# Changes to a minibinder against a Cellulomonas M15 family metallopeptidase

Target, an M15 family metallopeptidase from Cellulomonas (possibly a single domain): MTDLVPIGGGHRLAPAPAAAYLRAHAAGCPGGITSSYRDPDEQRRLRALYLAGQYPAYVAPVEKSEHVLGNALDLPAEARAWMRKHPEHGFVFTDRTEDWHVAYRIVCDRCAGQPVPIPKHVEEDVTMIALARLKDMYHDGRVYVGDGVTRTHVTSERDLRDKQSMIRLGVLKAKTDQVHVVDSLGWLGKEV

Starting binder: DDDDRFYFTVIVKFRDKESGISLTSIQIGSVKDPNELGEVMREFAQEEIQEAYLKFLEKLDKQ

Modelled complex:
Amino acid sequence: MTDLVPIGGGHRLAPAPAAAYLRAHAAGCPGGITSSYRDPDEQRRLRALYLAGQYPAYVAPVEKSEHVLGNALDLPAEARAWMRKHPEHGFVFTDRTEDWHVAYRIVCDRCAGQPVPIPKHVEEDVTMIALARLKDMYHDGRVYVGDGVTRTHVTSERDLRDKQSMIRLGVLKAKTDQVHVVDSLGWLGKEV
Amino acid sequence: DDDDRFYFTVIVKFRDKESGISLTSIQIGSVKDPNELGEVMREFAQEEIQEAYLKFLEKLDKQ
């Protein structure tokens, strides 16, 4: 639970509840979060105040706090009303005395594993490539780049080197600049 | 057997329009049967897009 995912407004959750909240927000959950992840030292401080009679609400021990686990949200009225109507995202109301407090339960998440939507203000560009040429006896003098749907001829040595250089910035450099030598090109995609 | 595999590259770029902050991820996958390349590559890319986006959110939060 040390991996925390930002969910907006300076708030964070553990990966699974973070993905669920981001999905719920994209599906229409009104914005606004009152509380989310709580640092263990802050929880200890609040717990000490509570035990001394100097805090107006119950504060759980660190090892029992859903906020310290990154698993809980405190939500304002509009957001929690939405969550009551949309239990499919796995956030459940676990404490009748705290109607703002929800905790994530993976067994209640009917949408678990679905991708987190990327908002429109974030530009996204995805490039998928493999490089191949035909074996010497069939070789047409061309190197092709493709994504399994379409392939195109890489028209110059400079263009080929640029693609290979882009690939070489990756983690497995020695394997990424290989132009595969193959019997046929159909698997790379239709020529366009 | 590893030398008989067909390698592909997935490059994912994110840019936040308001801040101009960006992240580029370059990941390499492989298939044994090249006829499965398109399917495997797209499944791999879906996973990489999600992982890279979460890292992008971390980068945004640190600013």

All structures and changes in binding described here were computed, and none was checked by experiment.

## Phe8→Ile/Arg15→Glu

With Phe8→Ile/Arg15→Glu, the binder was predicted to bind far more loosely than the parent, meaning the best design so far. The mutant could not be placed reliably on the target. In the parent's first strand, Phe8 only grazed the target, whereas Arg15 paired its backbone with target Glu123 and formed a salt bridge to it. Glutamate would bring like charges together, a plausible cost, although neither change was tested alone.

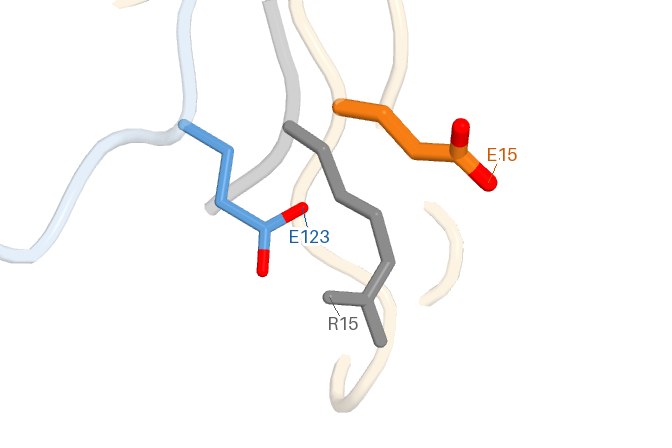
Arg15→Glu laid onto the parent's pose near target Glu123, with the old side chain gray, the new one orange and target residues blue. In every panel, a dashed line is a polar contact in that particular model; the text counts only contacts that most of the models share.

## Phe6→Asn/Leu37→Phe

Per the model, Phe6→Asn/Leu37→Phe probably lowered affinity sharply, and no dependable complex emerged. Phe6, in the first strand, had rested against target His180, Val182 and Trp187, while Leu37 in the helix met the same tryptophan. A small, polar asparagine would cover this largely hydrophobic patch poorly, though the effects of the two changes could not be separated.

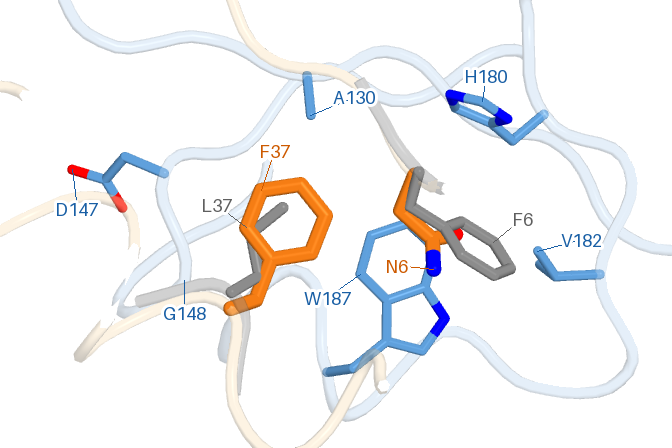
Phe6→Asn/Leu37→Phe laid onto the parent's pose near target His180, Val182 and Trp187.

## Lys17→Ala/Asp61→Ser

For the Lys17→Ala/Asp61→Ser mutant, predicted binding deteriorated greatly, leaving its position uncertain. Loop residue Lys17 had lain along target His121 and Glu123, and Asp61, late in the helix, had touched target Pro6 and formed a salt bridge with Arg12. Both replacements were shorter and uncharged, so either may have removed an anchor.

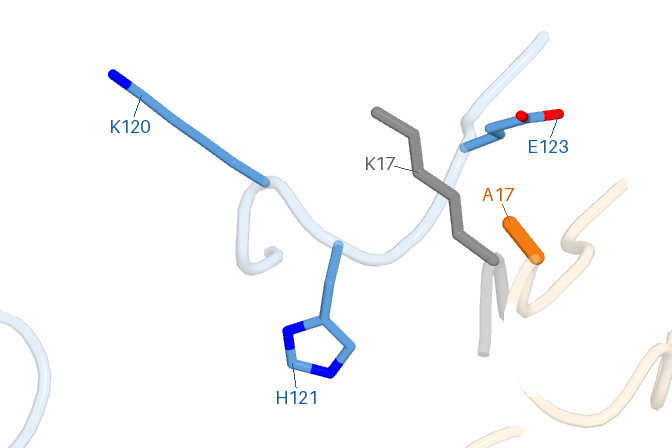
Lys17→Ala laid onto the parent's pose near target Lys120, His121 and Glu123.

## Tyr7→Thr/Arg42→Tyr

The predicted outcome of Tyr7→Thr/Arg42→Tyr was a large loss of affinity, without a trustworthy bound structure. Tyr7, in the first strand, had hydrogen-bonded to target His180 through its backbone, which threonine could also do in principle. Helical Arg42 had contacted target Met128 and held Asp147 by a salt bridge and a hydrogen bond. Tyrosine could not supply that charge, one possible reason for the loss.

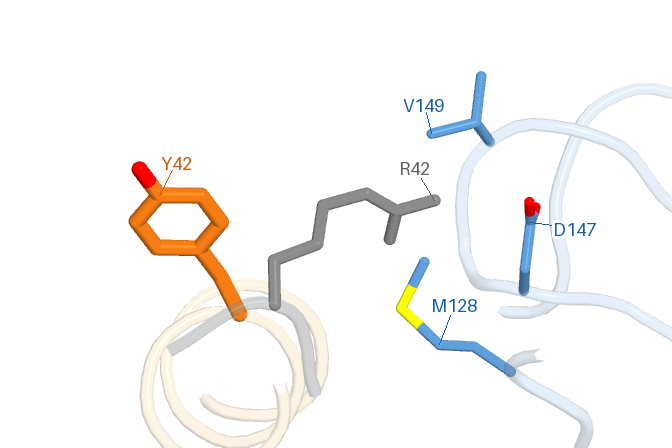
Arg42→Tyr laid onto the parent's pose near target Met128 and Asp147.

## Arg15→Leu/Ala45→Gly

Arg15→Leu/Ala45→Gly seemed to diminish computed affinity severely, and the binder's placement was again unclear. Leucine, like glutamate before it, could not form a salt bridge with target Glu123. Glycine removed the methyl group that had touched target Met128 and may also have loosened the binder's helix.

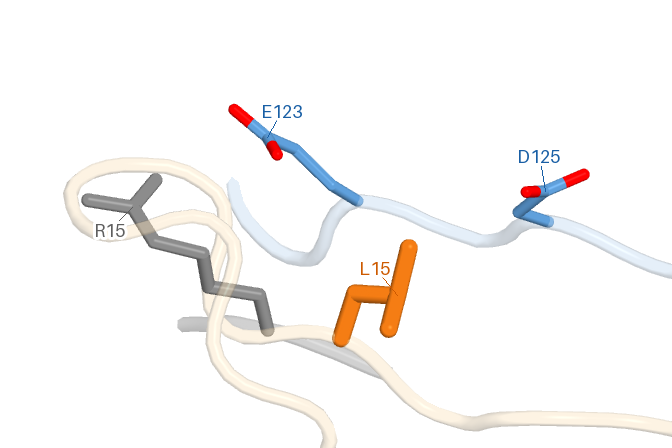
Arg15→Leu laid onto the parent's pose near target Glu123 and Asp125.

## Ile26→Val/Leu37→Asp

With Ile26→Val/Leu37→Asp, the binder was expected to hold the target more loosely. In the second strand, isoleucine had lain against target Leu169 and Gly170, but valine scarcely reached Gly170. Asp37 lost leucine's contact with target Trp187 and found no lasting partner. A negative charge probably suited this spot beside an aromatic ring poorly, though the valine may have contributed.

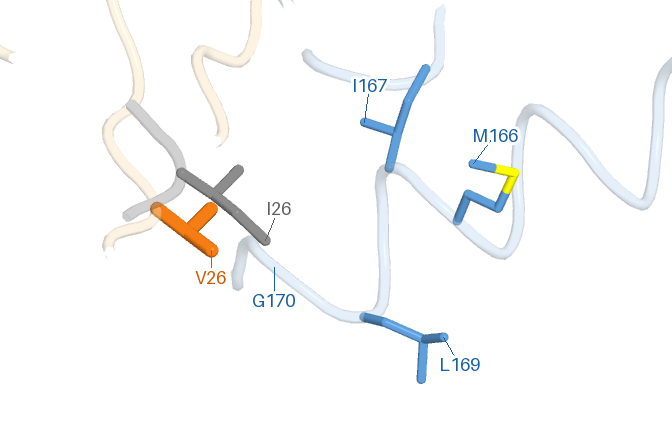
Ile26→Val near target Leu169 and Gly170.

## Met41→Gln/Arg42→Ser

Per the model, Met41→Gln/Arg42→Ser probably lowered affinity. Gln41 kept methionine's contact with target Met128 but not with Asp147, and Ser42 retained none of arginine's interactions. Both mutants lacking Arg42 had now fared worse, suggesting that its salt bridge helped this parent, although each carried a second change.

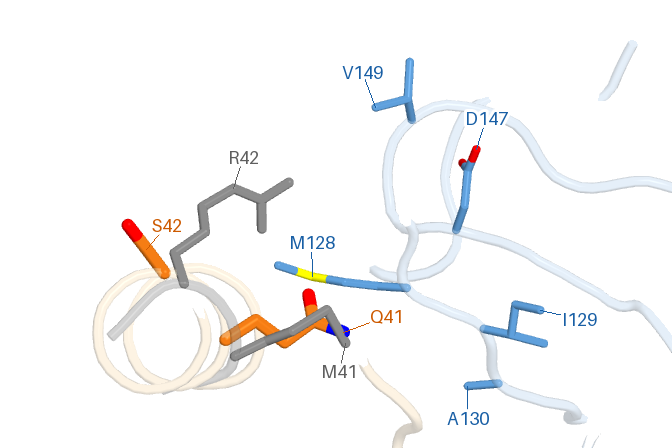
Met41→Gln/Arg42→Ser near target Met128 and Asp147.

## Lys13→Thr

For the Lys13→Thr mutant, modelled binding deteriorated sharply. This first-strand position kept its backbone hydrogen bond with target Asp125, while binder Arg42 lost its hydrogen bond to the backbone of target Asp147. The contacts did not explain so large an effect. Lysine's positive charge may have complemented the acidic target strand, even without a steady salt bridge.

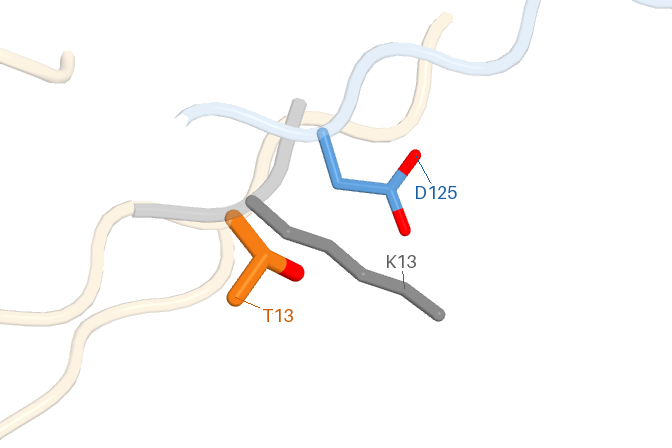
Lys13→Thr beside target Asp125.

## Glu58→Lys

The predicted outcome of Glu58→Lys was a gain of affinity. Glutamate, late in the binder's helix, had only brushed target Leu4 and Pro6. Lysine formed a salt bridge with target Asp3 and leaned against Val5. Reversing the charge apparently turned an acidic neighbor into a partner, and this mutant became the parent.

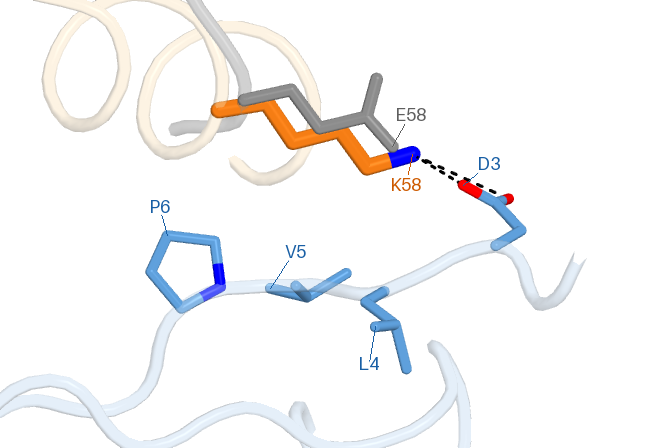
Glu58→Lys beside target Asp3, Leu4, Val5 and Pro6.

## Met41→Ser/Gln50→Asn

Met41→Ser/Gln50→Asn seemed to enhance computed affinity. Ser41 largely withdrew from target Met128 and Asp147. Farther along the helix, Gln50 had hydrogen-bonded to the backbone of target Val116, whereas Asn50 bonded to the backbone at Gly113, Gln114 and Val116. Binder Gln46 and Leu54 also gained contacts with target Pro115 and Pro15, respectively.

The shorter amide may have fitted the target loop better, but its contribution was not isolated. Both changes were carried forward.

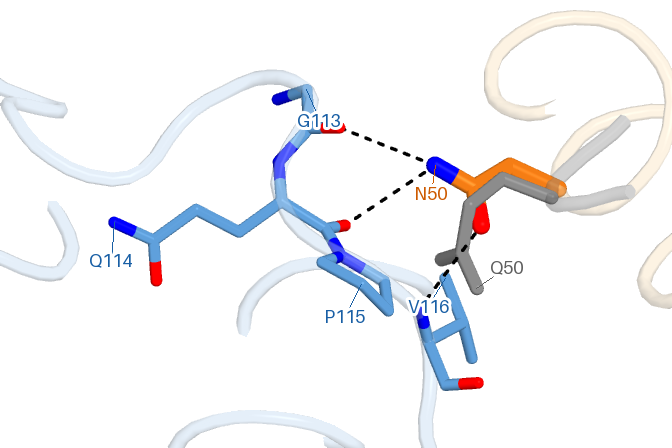
Gln50→Asn beside target Gly113, Gln114, Pro115 and Val116.

## Phe8→Leu/Ile49→Val

With Phe8→Leu/Ile49→Val, the binder was predicted to bind more loosely. Leu8 gained contact with target Met128, but Val49, in the helix, only skimmed the Val126 that isoleucine had pressed against. Binder Phe6 and Ile28 also lost contact with target Trp187 and Val171, respectively. The smaller side chains may have left the hydrophobic interface less well filled.

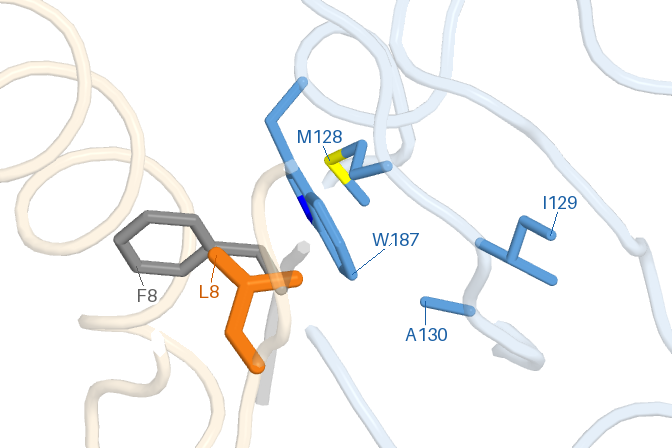
Phe8→Leu near target Met128, Ile129 and Ala130.

## Lys13→Leu

Per the model, Lys13→Leu probably lowered affinity greatly. The backbone bond to target Asp125 survived, and the scattered contact shifts elsewhere offered no clear explanation. A polar and a hydrophobic replacement had now each been costly alone. Both removed the positive charge, supporting the inference that it mattered near target Glu123, Glu124 and Asp125.

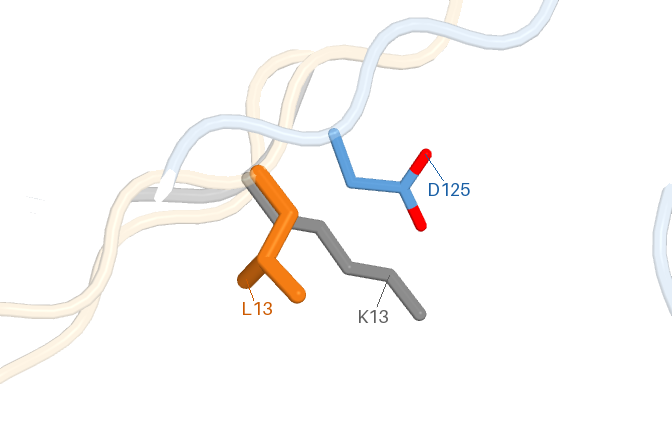
Lys13→Leu beside target Asp125.

## Tyr7→Phe/Leu37→Tyr

For the Tyr7→Phe/Leu37→Tyr mutant, predicted binding improved. Phe7 kept the backbone bond to target His180 and added contacts with Lys175 and Thr176. Where Leu37 had met only target Trp187, tyrosine also reached Ala130, Gly146, Asp147, Gly148 and Leu188, and hydrogen-bonded to the backbone of Ala130 and Gly146.

The larger ring appeared to fill space that leucine had left open, though Phe7 may have shared in the gain. This mutant became the parent.

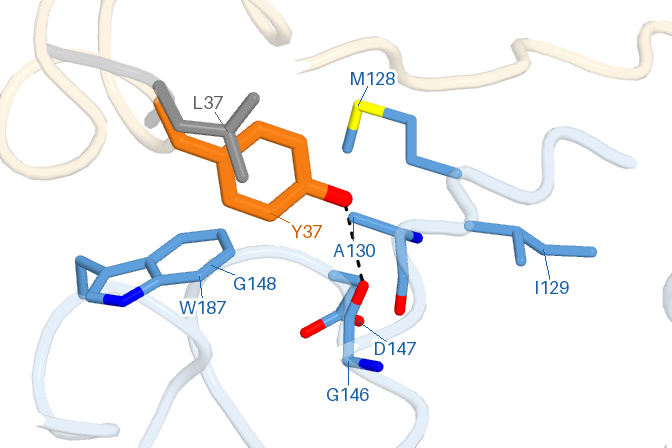
Leu37→Tyr among target Ala130, Gly146, Asp147, Gly148 and Trp187.

## Ile28→Val/Tyr37→Phe

The predicted outcome of Ile28→Val/Tyr37→Phe was little change in affinity, and the parent was retained. Val28, in the second strand, kept the contacts with target Val171 and Thr176. Phe37 lost tyrosine's hydrogen bonds but still touched target Ala130, Asp147, Gly148 and Trp187, while several binder residues gained contact with target Met128.

The ring therefore seemed more important than its hydroxyl. Tolerance of Phe37 here also cast suspicion on Asn6 in the earlier Phe6→Asn/Leu37→Phe mutant, although the parents differed.

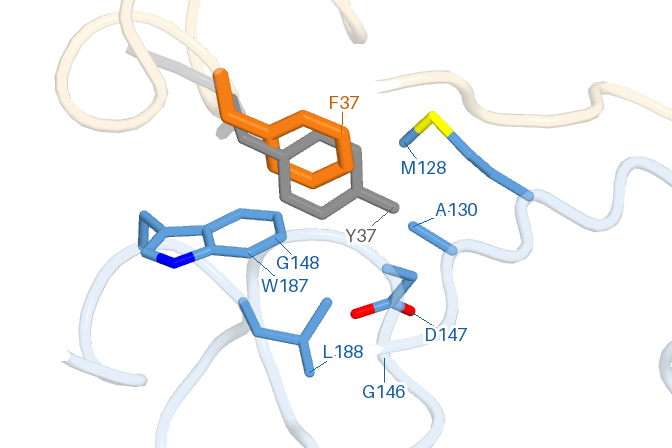
Tyr37→Phe near target Ala130, Gly146, Asp147 and Trp187.

## Arg5→Gln

Arg5→Gln seemed to leave computed affinity intact and was not carried forward. Arginine, in the binder's opening loop, had made only glancing contact with target Gln178 and His180, and glutamine likewise just brushed His180. This peripheral charge apparently contributed little.

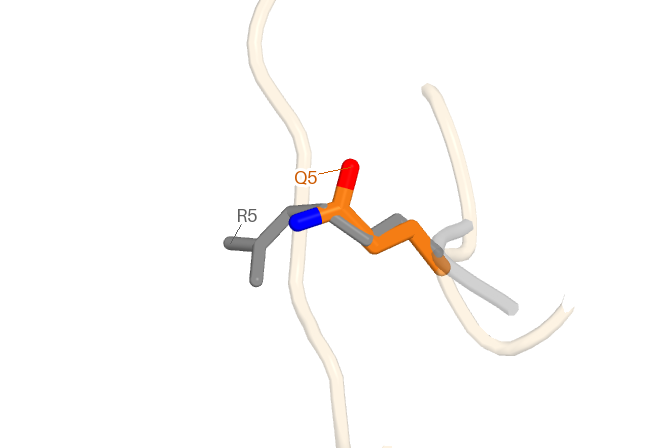
Arg5→Gln, with no target residue close enough to be drawn.

## Ile11→Thr/Tyr37→Leu

With Ile11→Thr/Tyr37→Leu, the binder was expected to bind more loosely. Thr11 preserved the first strand's backbone pairing with target Thr127 but lost isoleucine's contact with Met166. Leu37 again reached only target Trp187. The result fitted a preference for an aromatic ring at binder position 37, but the more polar residue at 11 could also have been responsible.

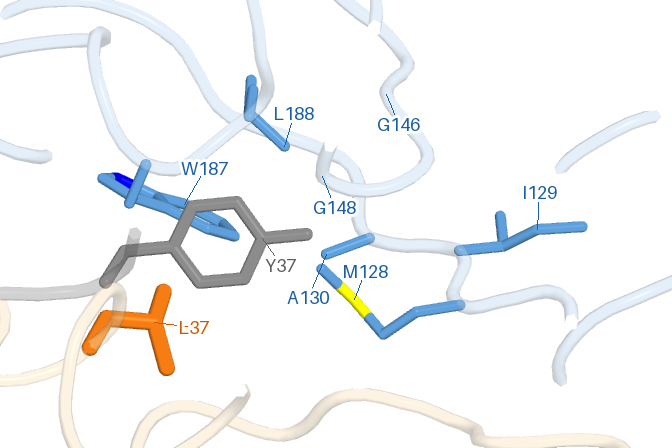
Tyr37→Leu near target Ala130, Gly146, Trp187 and Leu188.

## Thr9→Tyr/Ile26→Ser

Per the model, Thr9→Tyr/Ile26→Ser probably did not alter affinity appreciably, and the parent was kept. Tyr9 maintained the backbone pairing with target Ile129 and the contact with Ile167, and extended to Val171. Ser26 gave up target Leu169 but hydrogen-bonded to the backbone of Gly170. Gains and losses may have cancelled, or both positions may simply have been tolerant.

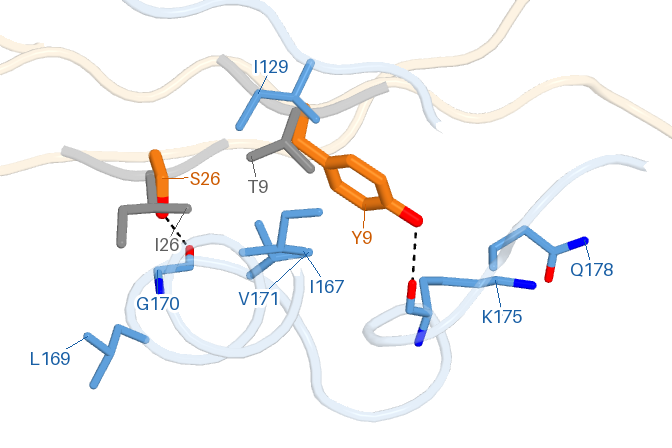
Thr9→Tyr/Ile26→Ser near target Ile129, Ile167, Leu169, Gly170 and Val171.

## The final design

The best design carried Tyr7→Phe/Leu37→Tyr/Met41→Ser/Gln50→Asn/Glu58→Lys. It was predicted to bind far better than the starting binder, with a confidently modelled interface.

Final binder: DDDDRFFFTVIVKFRDKESGISLTSIQIGSVKDPNEYGEVSREFAQEEINEAYLKFLKKLDKQ

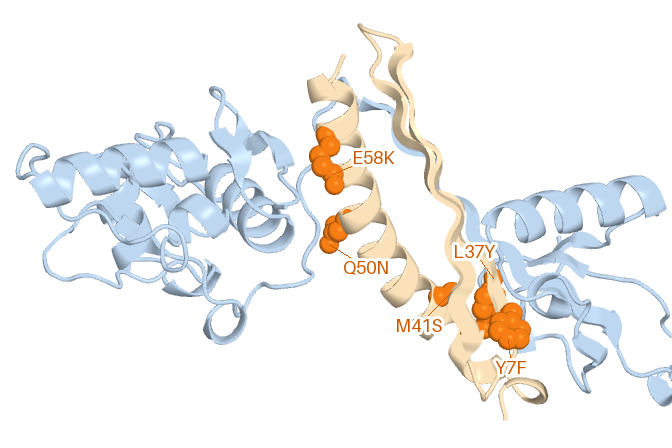
The whole final complex, with the target pale blue, the binder pale orange and the side chains that differ from the start as orange spheres.

## What this target wants from a binder

The predictions favored a binder strand, running from position 9 to the loop at 17, whose backbone paired with the target between Ile129 and His121. Along its acidic stretch they favored positive side chains: Lys13 most clearly, and probably Arg15 opposite target Glu123. In the helix, Lys58 matched target Asp3, and Asp61 matched target Arg12. Binder Arg42 appeared useful early, but its salt bridge was not a steady feature of the final complex.

The favored hydrophobic surface placed binder Phe6 against target His180 and Val182, Phe7 against Lys175 and Thr176, Ile11 against Met166, and Ile49 against Val126. Binder position 37 seemed to suit an aromatic ring beside target Trp187, and position 50 a short amide facing the backbone from Gly113 to Val116. These preferences came from paired changes and were therefore less certain than those at 13 and 58.

The predictions argued against removing the positive charges on the pairing strand, placing an acid at binder position 37 or 58, or making the hydrophobic side chains at 6, 11 and 49 smaller or more polar. Binder position 5 tolerated substitution, as did 9, 26 and 28 in the combinations that left predicted affinity unchanged.